Scientist: The target is a bacterial Nif11 domain-containing protein: MSTVQPKSEQLKKAVKWISEKRKENPDINLTKLVDQAGFQFDLSPKDSQFLLRLVRDDDSQNSA
The starting antibody, each chain numbered straight through from 1: VH: EVQLQQSGAEVVRSGASVKLSCTASGFTLIGQFMHWVKQRPEKGLEWIGWIDSDGESVYVPKFQGKATMTADTSSNTAYLQLSSLTSEDTAVYYCNAYLSIDGTKGSYWGQGTLVTVSA VL: DIVMTQSQKFMSTSVGDRVSITCKASQNVSNLLAWYQQKPGQSPKLMIYSATSRLTGVPDRFTGSGSGTDFTLTISNMQSEDLADYFCQQQYSDPDTFGAGTKLELK

Predicted starting complex, target first:
Amino acid sequence: MSTVQPKSEQLKKAVKWISEKRKENPDINLTKLVDQAGFQFDLSPKDSQFLLRLVRDDDSQNSA
Amino acid sequence: EVQLQQSGAEVVRSGASVKLSCTASGFTLIGQFMHWVKQRPEKGLEWIGWIDSDGESVYVPKFQGKATMTADTSSNTAYLQLSSLTSEDTAVYYCNAYLSIDGTKGSYWGQGTLVTVSA
Amino acid sequence: DIVMTQSQKFMSTSVGDRVSITCKASQNVSNLLAWYQQKPGQSPKLMIYSATSRLTGVPDRFTGSGSGTDFTLTISNMQSEDLADYFCQQQYSDPDTFGAGTKLELK
Repeated sequence: MSTVQPKSEQLKKAVKWISEKRKENPDINLTKLVDQAGFQFDLSPKDSQFLLRLVRDDDSQNSA
Repeated sequence: EVQLQQSGAEVVRSGASVKLSCTASGFTLIGQFMHWVKQRPEKGLEWIGWIDSDGESVYVPKFQGKATMTADTSSNTAYLQLSSLTSEDTAVYYCNAYLSIDGTKGSYWGQGTLVTVSA
Repeated sequence: DIVMTQSQKFMSTSVGDRVSITCKASQNVSNLLAWYQQKPGQSPKLMIYSATSRLTGVPDRFTGSGSGTDFTLTISNMQSEDLADYFCQQQYSDPDTFGAGTKLELK
């Protein structure tokens, strides 16, 4: 099982922001948050896809 | 320059299907979310759903079974298919993407496609 | 679904006026609220995201405020090119929902 570190400061901010929104509303659509984070934190397409996969891996481990 | 160019207006019979296109220029669909929005004058704007950066589609429940969203990255084109058309499907349909290019944020909308469903 | 209510469908205004358009959510939407401008025959144009953040190229006379359930778009020093339909969108809970709009008209 691999853990992928954020590659940039924008990715770190995006991960933190998603965590905060999930705490506010645990039922929020995770994919929606990734789209919003990509826009808000100026993520490249590659970093947006990476963030989506990172968040999905984290969610799977937490729910398992 | 980022642009979303949508296909032309459609007049279609009730019960038929129609497939609308949205071609991106100035960026690639790979790694981007693409949204679809329905607009009727008296009903306002309704979000249909999106295709995420991995190519998976998410639909608003009311549009499940009505709408099918796909993308072809080789032609840089997103598609919205509407099936079993009724008069309630008469609307303008927009594609939309939110992008940040070189740190400059933008919300890009196609020009809209009018679909008119005839009895 | 979260209902977004814009209580005034029409607002009469004059060039130079300060205009405030309100939007109320039926439930908390945090700061995940966008404001759009739409002119006849055109697609919607994003003006404000995250309740208060102005998109590049949007004049600074446009100000978004509020969080939670009560939001306001304020236009200081109204210009003729600002005559349009304005509507809010919450992006917090699926489905995303839009206000019915507030149309600015000349007195």
No antibody discussed here has been made or tested; the structures are computed, and so is every effect on binding. Round one joins heavy F33Q + light N31D. How does it do?

Colleague: It is inferior by the score, so the starting design remains the baseline. Heavy Phe33, in the first heavy CDR, sits against the target's Thr31, Val34 and Asp35. Light Asn31, in the first light CDR, hydrogen-bonds to the target's Lys21. The variant's predicted pose is too uncertain to read new contacts from. Perhaps polar Gln33 is a poor replacement for a greasy ring, but the pair can't be separated.

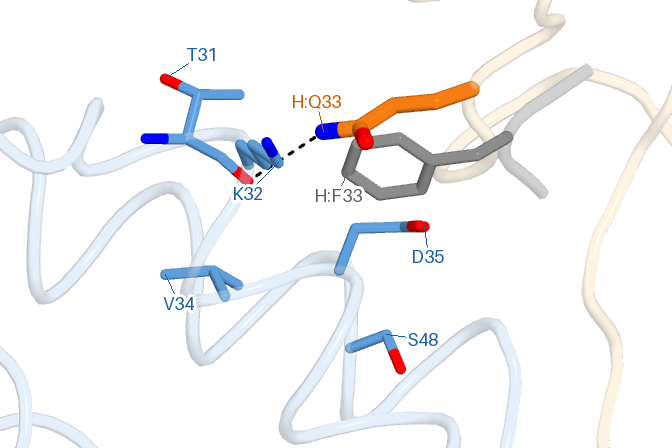
Heavy F33Q with the target's Thr31, Lys32, Val34, Asp35 and Ser48; old side chain gray, new one orange, target residues blue. In every panel, a dashed line is a polar contact in that particular model; a bond that most other predictions lack is treated as absent in the text.

Scientist: Next is heavy F33S + heavy V58S + light N31D + light D94N. What happens with the smaller serine at 33?

Colleague: Predicted binding is reduced, and the baseline stays. Heavy Val58, in the second heavy CDR, only grazes the target's Asn29, but light Asp94, in the third light CDR, hydrogen-bonds to Asn29 and forms a salt bridge with the target's Lys32. Again the pose is unreliable. Ser33 is small and polar, so it probably can't fill in for Phe33; the other three mutations may also contribute.

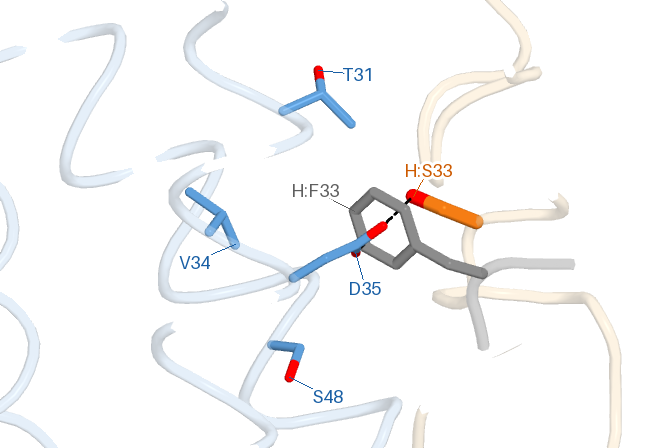
Heavy F33S with the target's Thr31, Val34, Asp35 and Ser48.

Scientist: Now two tyrosines replace charged residues: heavy K105Y + light D96Y. Both positions are in third CDRs. What is the result?

Colleague: The pair is predicted to diminish binding by a large margin, so it is dropped. In the baseline, heavy Lys105 forms a salt bridge with the target's Asp42, lies along Phe39 and Gln40, and hydrogen-bonds to Gln40's backbone. Light Asp96 forms a salt bridge with the target's Lys32. Tyrosine carries no charge to replace either partner, which is a likely reason for the drop, though no trustworthy pose shows what the new rings do.

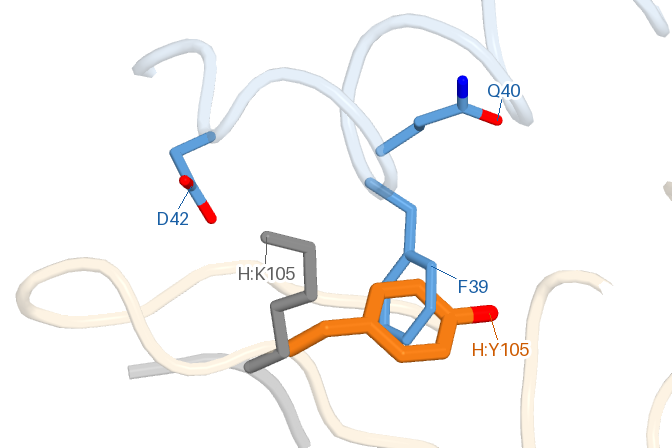
Heavy K105Y, laid onto the earlier design's pose, with the target's Phe39, Gln40 and Asp42.

Scientist: Round four returns to the first heavy CDR with G31N + F33Q, both heavy. Does Asn31 change the picture?

Colleague: This one is predicted to be very harmful, and the baseline holds. Gly31 has only light contact with the target's Pro45, Ser48 and Gln49, while Phe33 has the fuller contact described earlier. The model settles on no dependable arrangement for the new side chains. Losing the nonpolar ring at 33 may matter here as well, but what Asn31 adds to the damage is unknown.

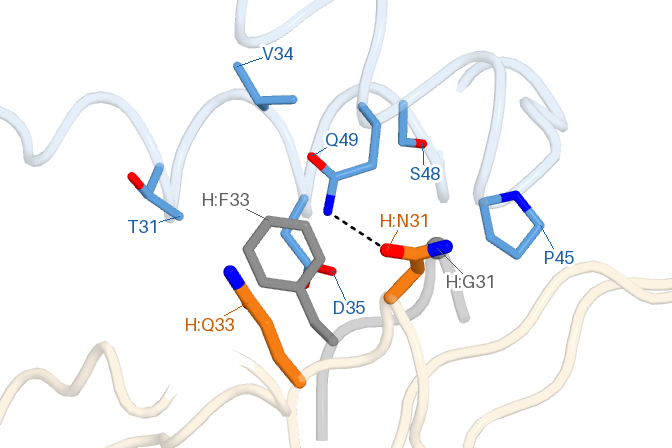
Heavy G31N and F33Q with the target's Thr31, Val34, Asp35, Pro45, Ser48 and Gln49.

Scientist: Heavy V58H + heavy Y98W comes next. Tyr98 is in the third heavy CDR, against the target's Phe39. How does the pair fare?

Colleague: It is far superior by the score and becomes the new baseline. His58 now rests against the target's Thr31, where Val58 merely brushed Asn29. Trp98 stays on Phe39, and light Leu46, a framework residue, loses its contact with that same phenylalanine. Trp98's larger aromatic surface may suit Phe39 better, but His58 arrives with it and could share the credit.

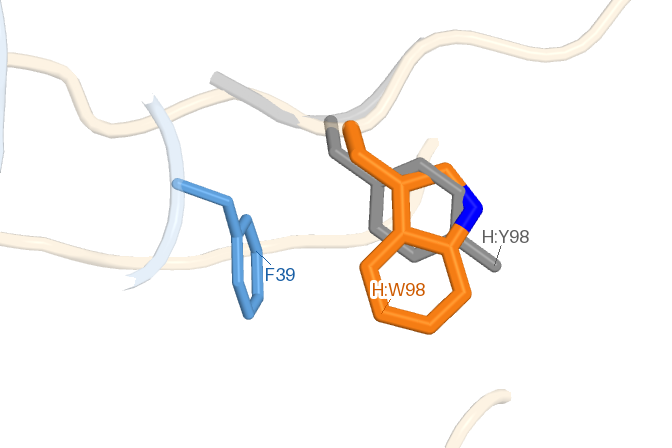
Heavy Y98W with the target's Phe39.

Scientist: On that baseline, the next set is heavy F33H + heavy D52Q + heavy H58L + light Y49M. What does the prediction say?

Colleague: Predicted binding is greatly reduced, so all four are discarded. Heavy Asp52, in the second CDR, touches the target's Leu52 and forms a salt bridge with Arg56. Light Tyr49, in the framework, lies on Phe39. No convincing pose emerges for the replacements. One plausible cost is the charge: neutral Gln52 can't keep the salt bridge. The other three swaps also remove existing contacts, so blame stays shared.

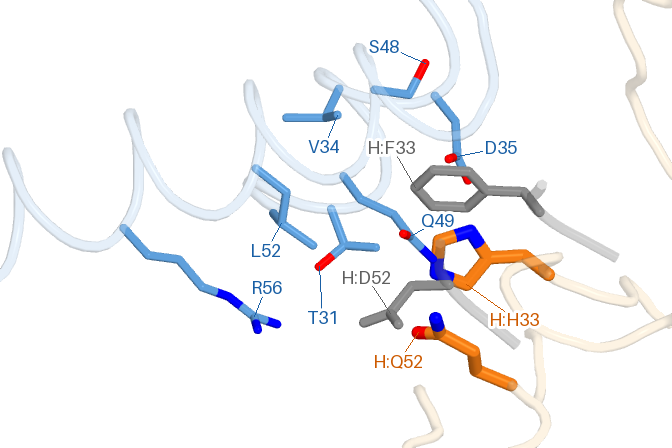
Heavy F33H and D52Q with the target's Thr31, Val34, Asp35, Ser48, Gln49, Leu52 and Arg56.

Scientist: Two light-chain mutations follow, S30L + D96E. Ser30 is in the first CDR and hydrogen-bonds to the target's Lys21 and Glu24. Does the pair help?

Colleague: By the score it is inferior, and the baseline is kept. Leu30 leans on Glu24 but can't hydrogen-bond through its side chain, a likely loss beside two charged residues. Glu96 still forms the salt bridge with the target's Lys32. Elsewhere, heavy Trp50 gains contact with Thr31 and light Tyr92 gains a hydrogen bond to Asn25, yet these don't rescue the score.

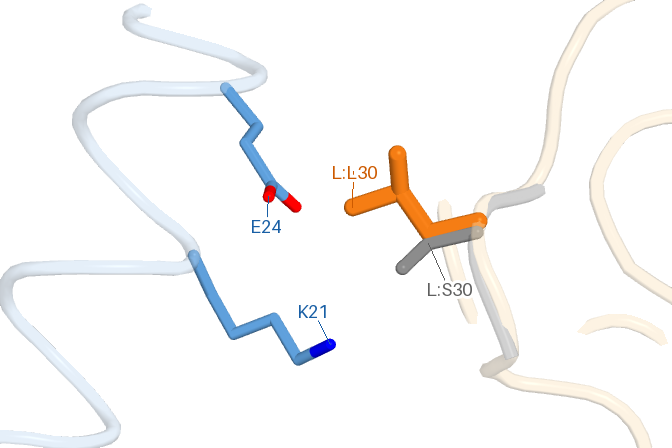
Light S30L with the target's Lys21 and Glu24.

Scientist: What about a different residue at that position: light S30D + light L32R?

Colleague: The double mutant is predicted to destabilize the complex strongly, so the baseline doesn't move. Light Leu32, also in the first CDR, lies against the target's Trp17 and Lys21. Arg32 would bring a positive charge close to positive Lys21, which may repel it. Asp30 would have Lys21 nearby but also negative Glu24, so its share is unclear, and the modelled pose is too doubtful to settle it.

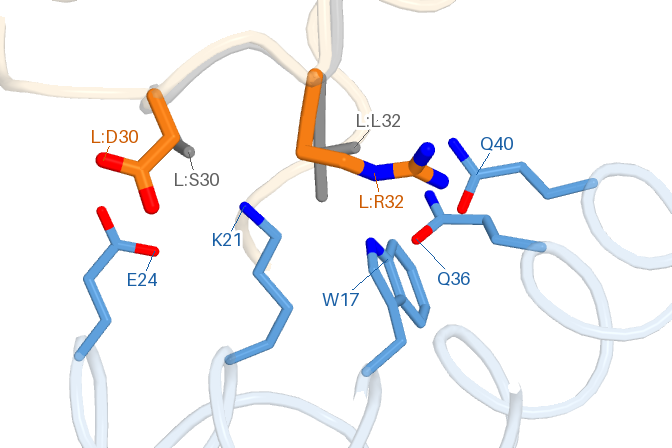
Light S30D and L32R, laid onto the earlier design's pose, with the target's Trp17, Lys21, Glu24, Gln36 and Gln40.

Scientist: Heavy G31Y + light Y49H puts a large ring at heavy 31. What then?

Colleague: The pair is predicted to be harmful, and the baseline stays. Yet Tyr31 gains real contact with the target's Pro45, Lys46 and Gln49, and His49 remains on Phe39. Heavy Gln32 and Trp50 also pick up contacts, with Pro45 and Thr31. Heavy Asp54 gains a hydrogen bond to Gln49 but leaves Leu52. The contacts don't explain the poorer result; more touching isn't always better predicted binding.

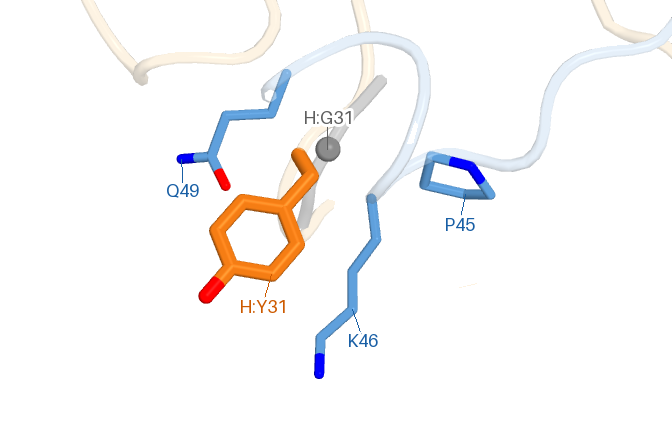
Heavy G31Y with the target's Pro45, Lys46 and Gln49.

Scientist: And the smallest possible step, heavy G31A + heavy G103A?

Colleague: Far inferior by the score, so both glycines remain. Gly31 makes only faint contact with the target, and so does Gly103, in the third heavy CDR, near Asp42. Each mutation adds just one methyl group. The pose can't be trusted, and the baseline contacts don't account for so large a drop.

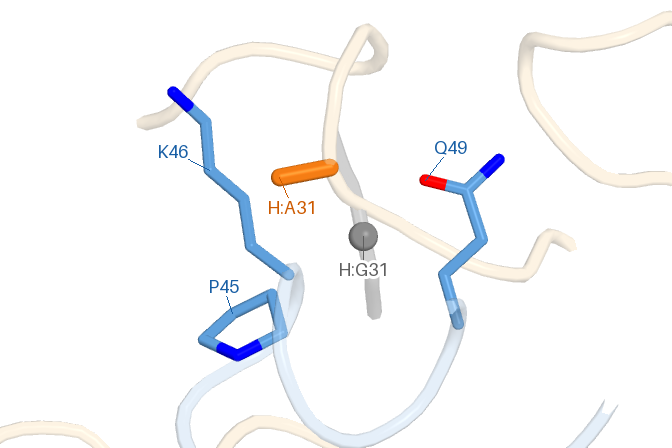
Heavy G31A with the target's Pro45, Lys46 and Gln49.

Scientist: Turn to light L55F + light Y92R. Leu55 is in the second light CDR and Tyr92 in the third. What is predicted?

Colleague: A large loss of binding, so neither is carried forward. Leu55 has slight contact with the target's Phe39, whereas Tyr92 rests on Asn25 and Ile28. Arg92 replaces an aromatic ring with a charged chain, probably a poorer match for nonpolar Ile28. Phe55 can't be cleared, because the two are tried together and no firm pose results.

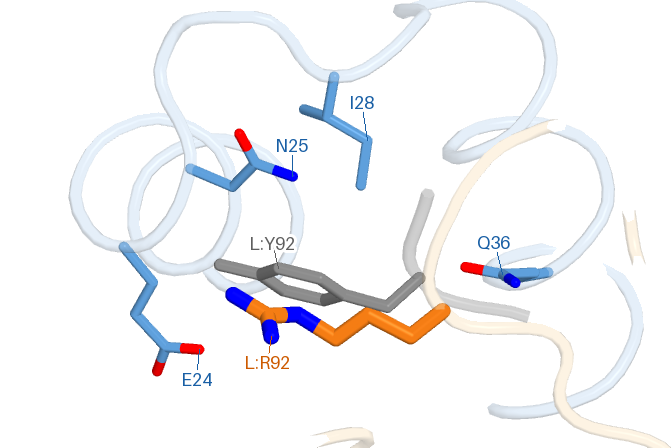
Light Y92R with the target's Glu24, Asn25, Ile28 and Gln36.

Scientist: Heavy F33E + heavy S100G is next. Could a negative charge work at 33?

Colleague: The pair is predicted to be badly harmful, and the baseline is unchanged. Glu33 would place its charge near the target's Asp35, also negative, so repulsion is a reasonable suspicion. Ser100, in the third heavy CDR, touches and hydrogen-bonds to Asp42, and glycine has no side chain to do that. With no reliable pose, the two effects can't be weighed.

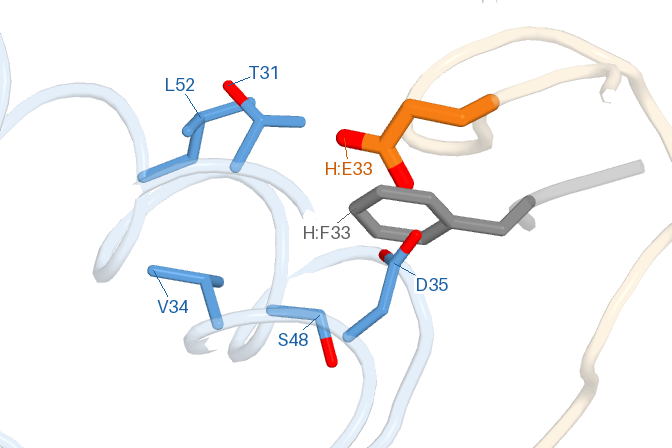
Heavy F33E with the target's Thr31, Val34, Asp35, Ser48 and Leu52.

Scientist: Four at once now: heavy D52L + light N28P + light N31Y + light Y92I. Where does that lead?

Colleague: To reduced predicted binding; the baseline survives. Leu52 only skims the target's Leu52 and Arg56, and being uncharged it can't keep the salt bridge to Arg56, a probable cost. Tyr31 loses the hydrogen bond to Lys21. Ile92 keeps contact with Asn25 and Ile28, while light position 28 has no steady contact before or after. Heavy Trp50 trades Asn29 for Thr31, and heavy Ser53 and Asp54 lose contacts with Gln49 and Leu52.

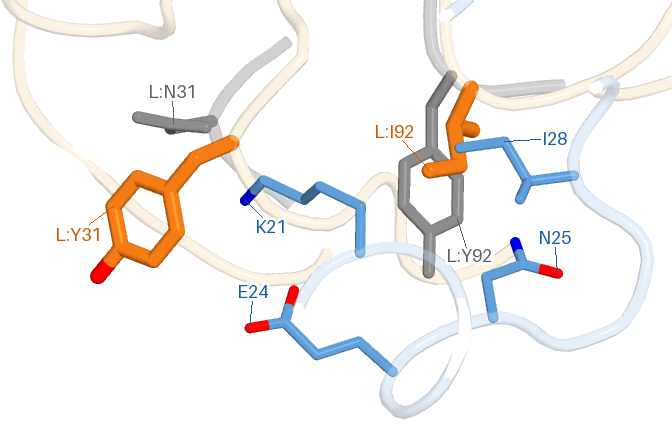
Light N31Y and Y92I with the target's Lys21, Glu24, Asn25 and Ile28.

Scientist: Consider heavy Q32R + light P95V. Gln32 is in the first heavy CDR, close to the target's Pro45, and Pro95 is in the third light CDR. What is the verdict?

Colleague: The pair is predicted to boost binding and becomes the new baseline. Arg32 settles against Pro45, which Gln32 hardly reached; its longer side chain may help. Val95 has the same faint contact with Lys32 as Pro95. There are trade-offs: heavy His58 hydrogen-bonds to Asn29, heavy Trp47 reaches Lys32, and light Ser93's backbone hydrogen-bonds to Lys32, but light Asn31 loses Lys21, Tyr92 leaves Ile28 and Asp94 loses its salt bridge.

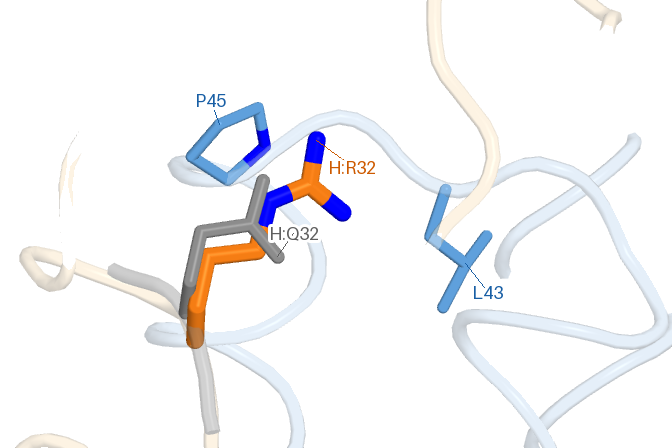
Heavy Q32R with the target's Leu43 and Pro45.

Scientist: From there, heavy F33L + heavy K105R + light L32T + light D94N. Asp94 now hydrogen-bonds to Asn29's backbone without a salt bridge. How does this group do?

Colleague: It is superior by the score and replaces the baseline. Leu33 stays against the target's Asp35, and its backbone hydrogen-bonds there. Arg105 keeps a positive charge and hydrogen-bonds to the backbones of Phe39 and Gln40, though the salt bridge to Asp42 is gone. Asn94 hydrogen-bonds to the backbones of Asp27 and Asn29 and still touches Ile28. Thr32 makes only slight contact. Heavy Glu56 also gains a hydrogen bond to Thr31, while heavy His35 loses one to Asp35. The added hydrogen bonds may help, but no single mutation can claim the gain.

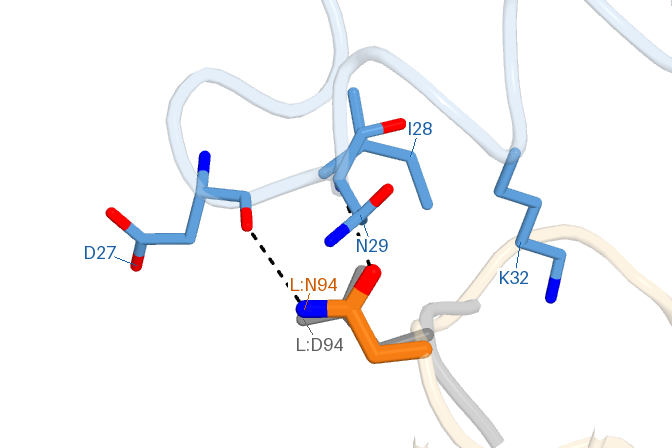
Light D94N with the target's Asp27, Ile28, Asn29 and Lys32.

Scientist: Then heavy S57A + heavy H58V, side by side in the second heavy CDR?

Colleague: Predicted binding is essentially unchanged, so the baseline keeps Ser57 and His58. Neither residue has a steady target contact at this stage. Ala57 makes none either, and Val58 just grazes Asn29. With so little touching the target, a neutral result is unsurprising.

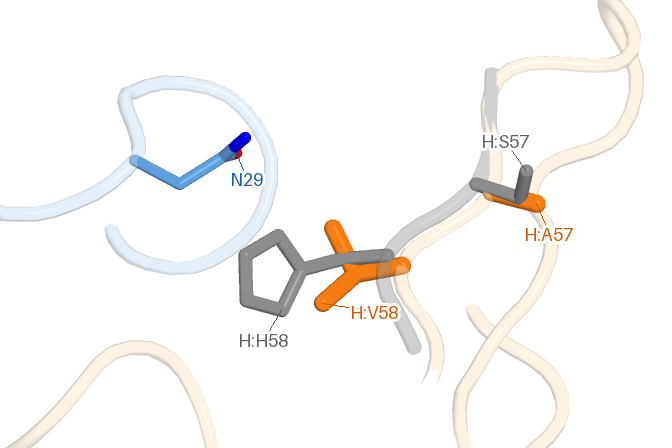
Heavy S57A and H58V with the target's Asn29.

Scientist: Which design stands best overall, and how does it compare with the start?

Colleague: The one carrying heavy Q32R + F33L + V58H + Y98W + K105R and light L32T + D94N + P95V. It is far superior to the start by the score, with a confidently predicted interface.
Best design: VH: EVQLQQSGAEVVRSGASVKLSCTASGFTLIGRLMHWVKQRPEKGLEWIGWIDSDGESHYVPKFQGKATMTADTSSNTAYLQLSSLTSEDTAVYYCNAWLSIDGTRGSYWGQGTLVTVSA VL: DIVMTQSQKFMSTSVGDRVSITCKASQNVSNTLAWYQQKPGQSPKLMIYSATSRLTGVPDRFTGSGSGTDFTLTISNMQSEDLADYFCQQQYSNVDTFGAGTKLELK

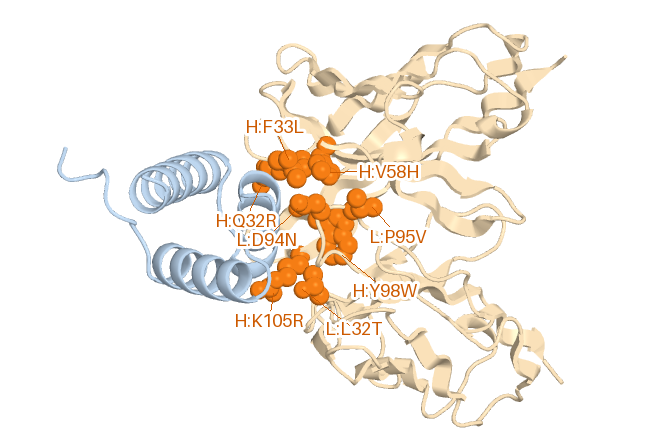
The whole final complex, target pale blue and binder pale orange, with side chains that differ from the start as orange spheres.

Scientist: So what does this target want from a binder?

Colleague: The predictions favor a heavy chain with a broad aromatic at 98 for the target's Phe39, a positive side chain at 105 beside Phe39 and Gln40, and a long one such as arginine at 32 against Pro45. Position 33 seems to want a nonpolar residue: Phe and Leu appear in baselines, while Gln, Ser, His and Glu appear only in losing rounds. Keep Gly31, since Asn, Tyr and Ala all come with losses, and keep Asp52, since Gln and Leu do too. Position 58 looks more tolerant, at least of valine late on.

On the light chain, they favor Ser30 and Asn31 near Lys21 and Glu24, Tyr92 by Asn25, and Asp96 for its salt bridge with Lys32. Asn94 works in the best design, though it also appears in a losing group. Avoid arginine at light 32, near Lys21, and a negative charge at heavy 33, near Asp35. Most of these mutations are tried in company, so treat each lesson as a lead, not proof.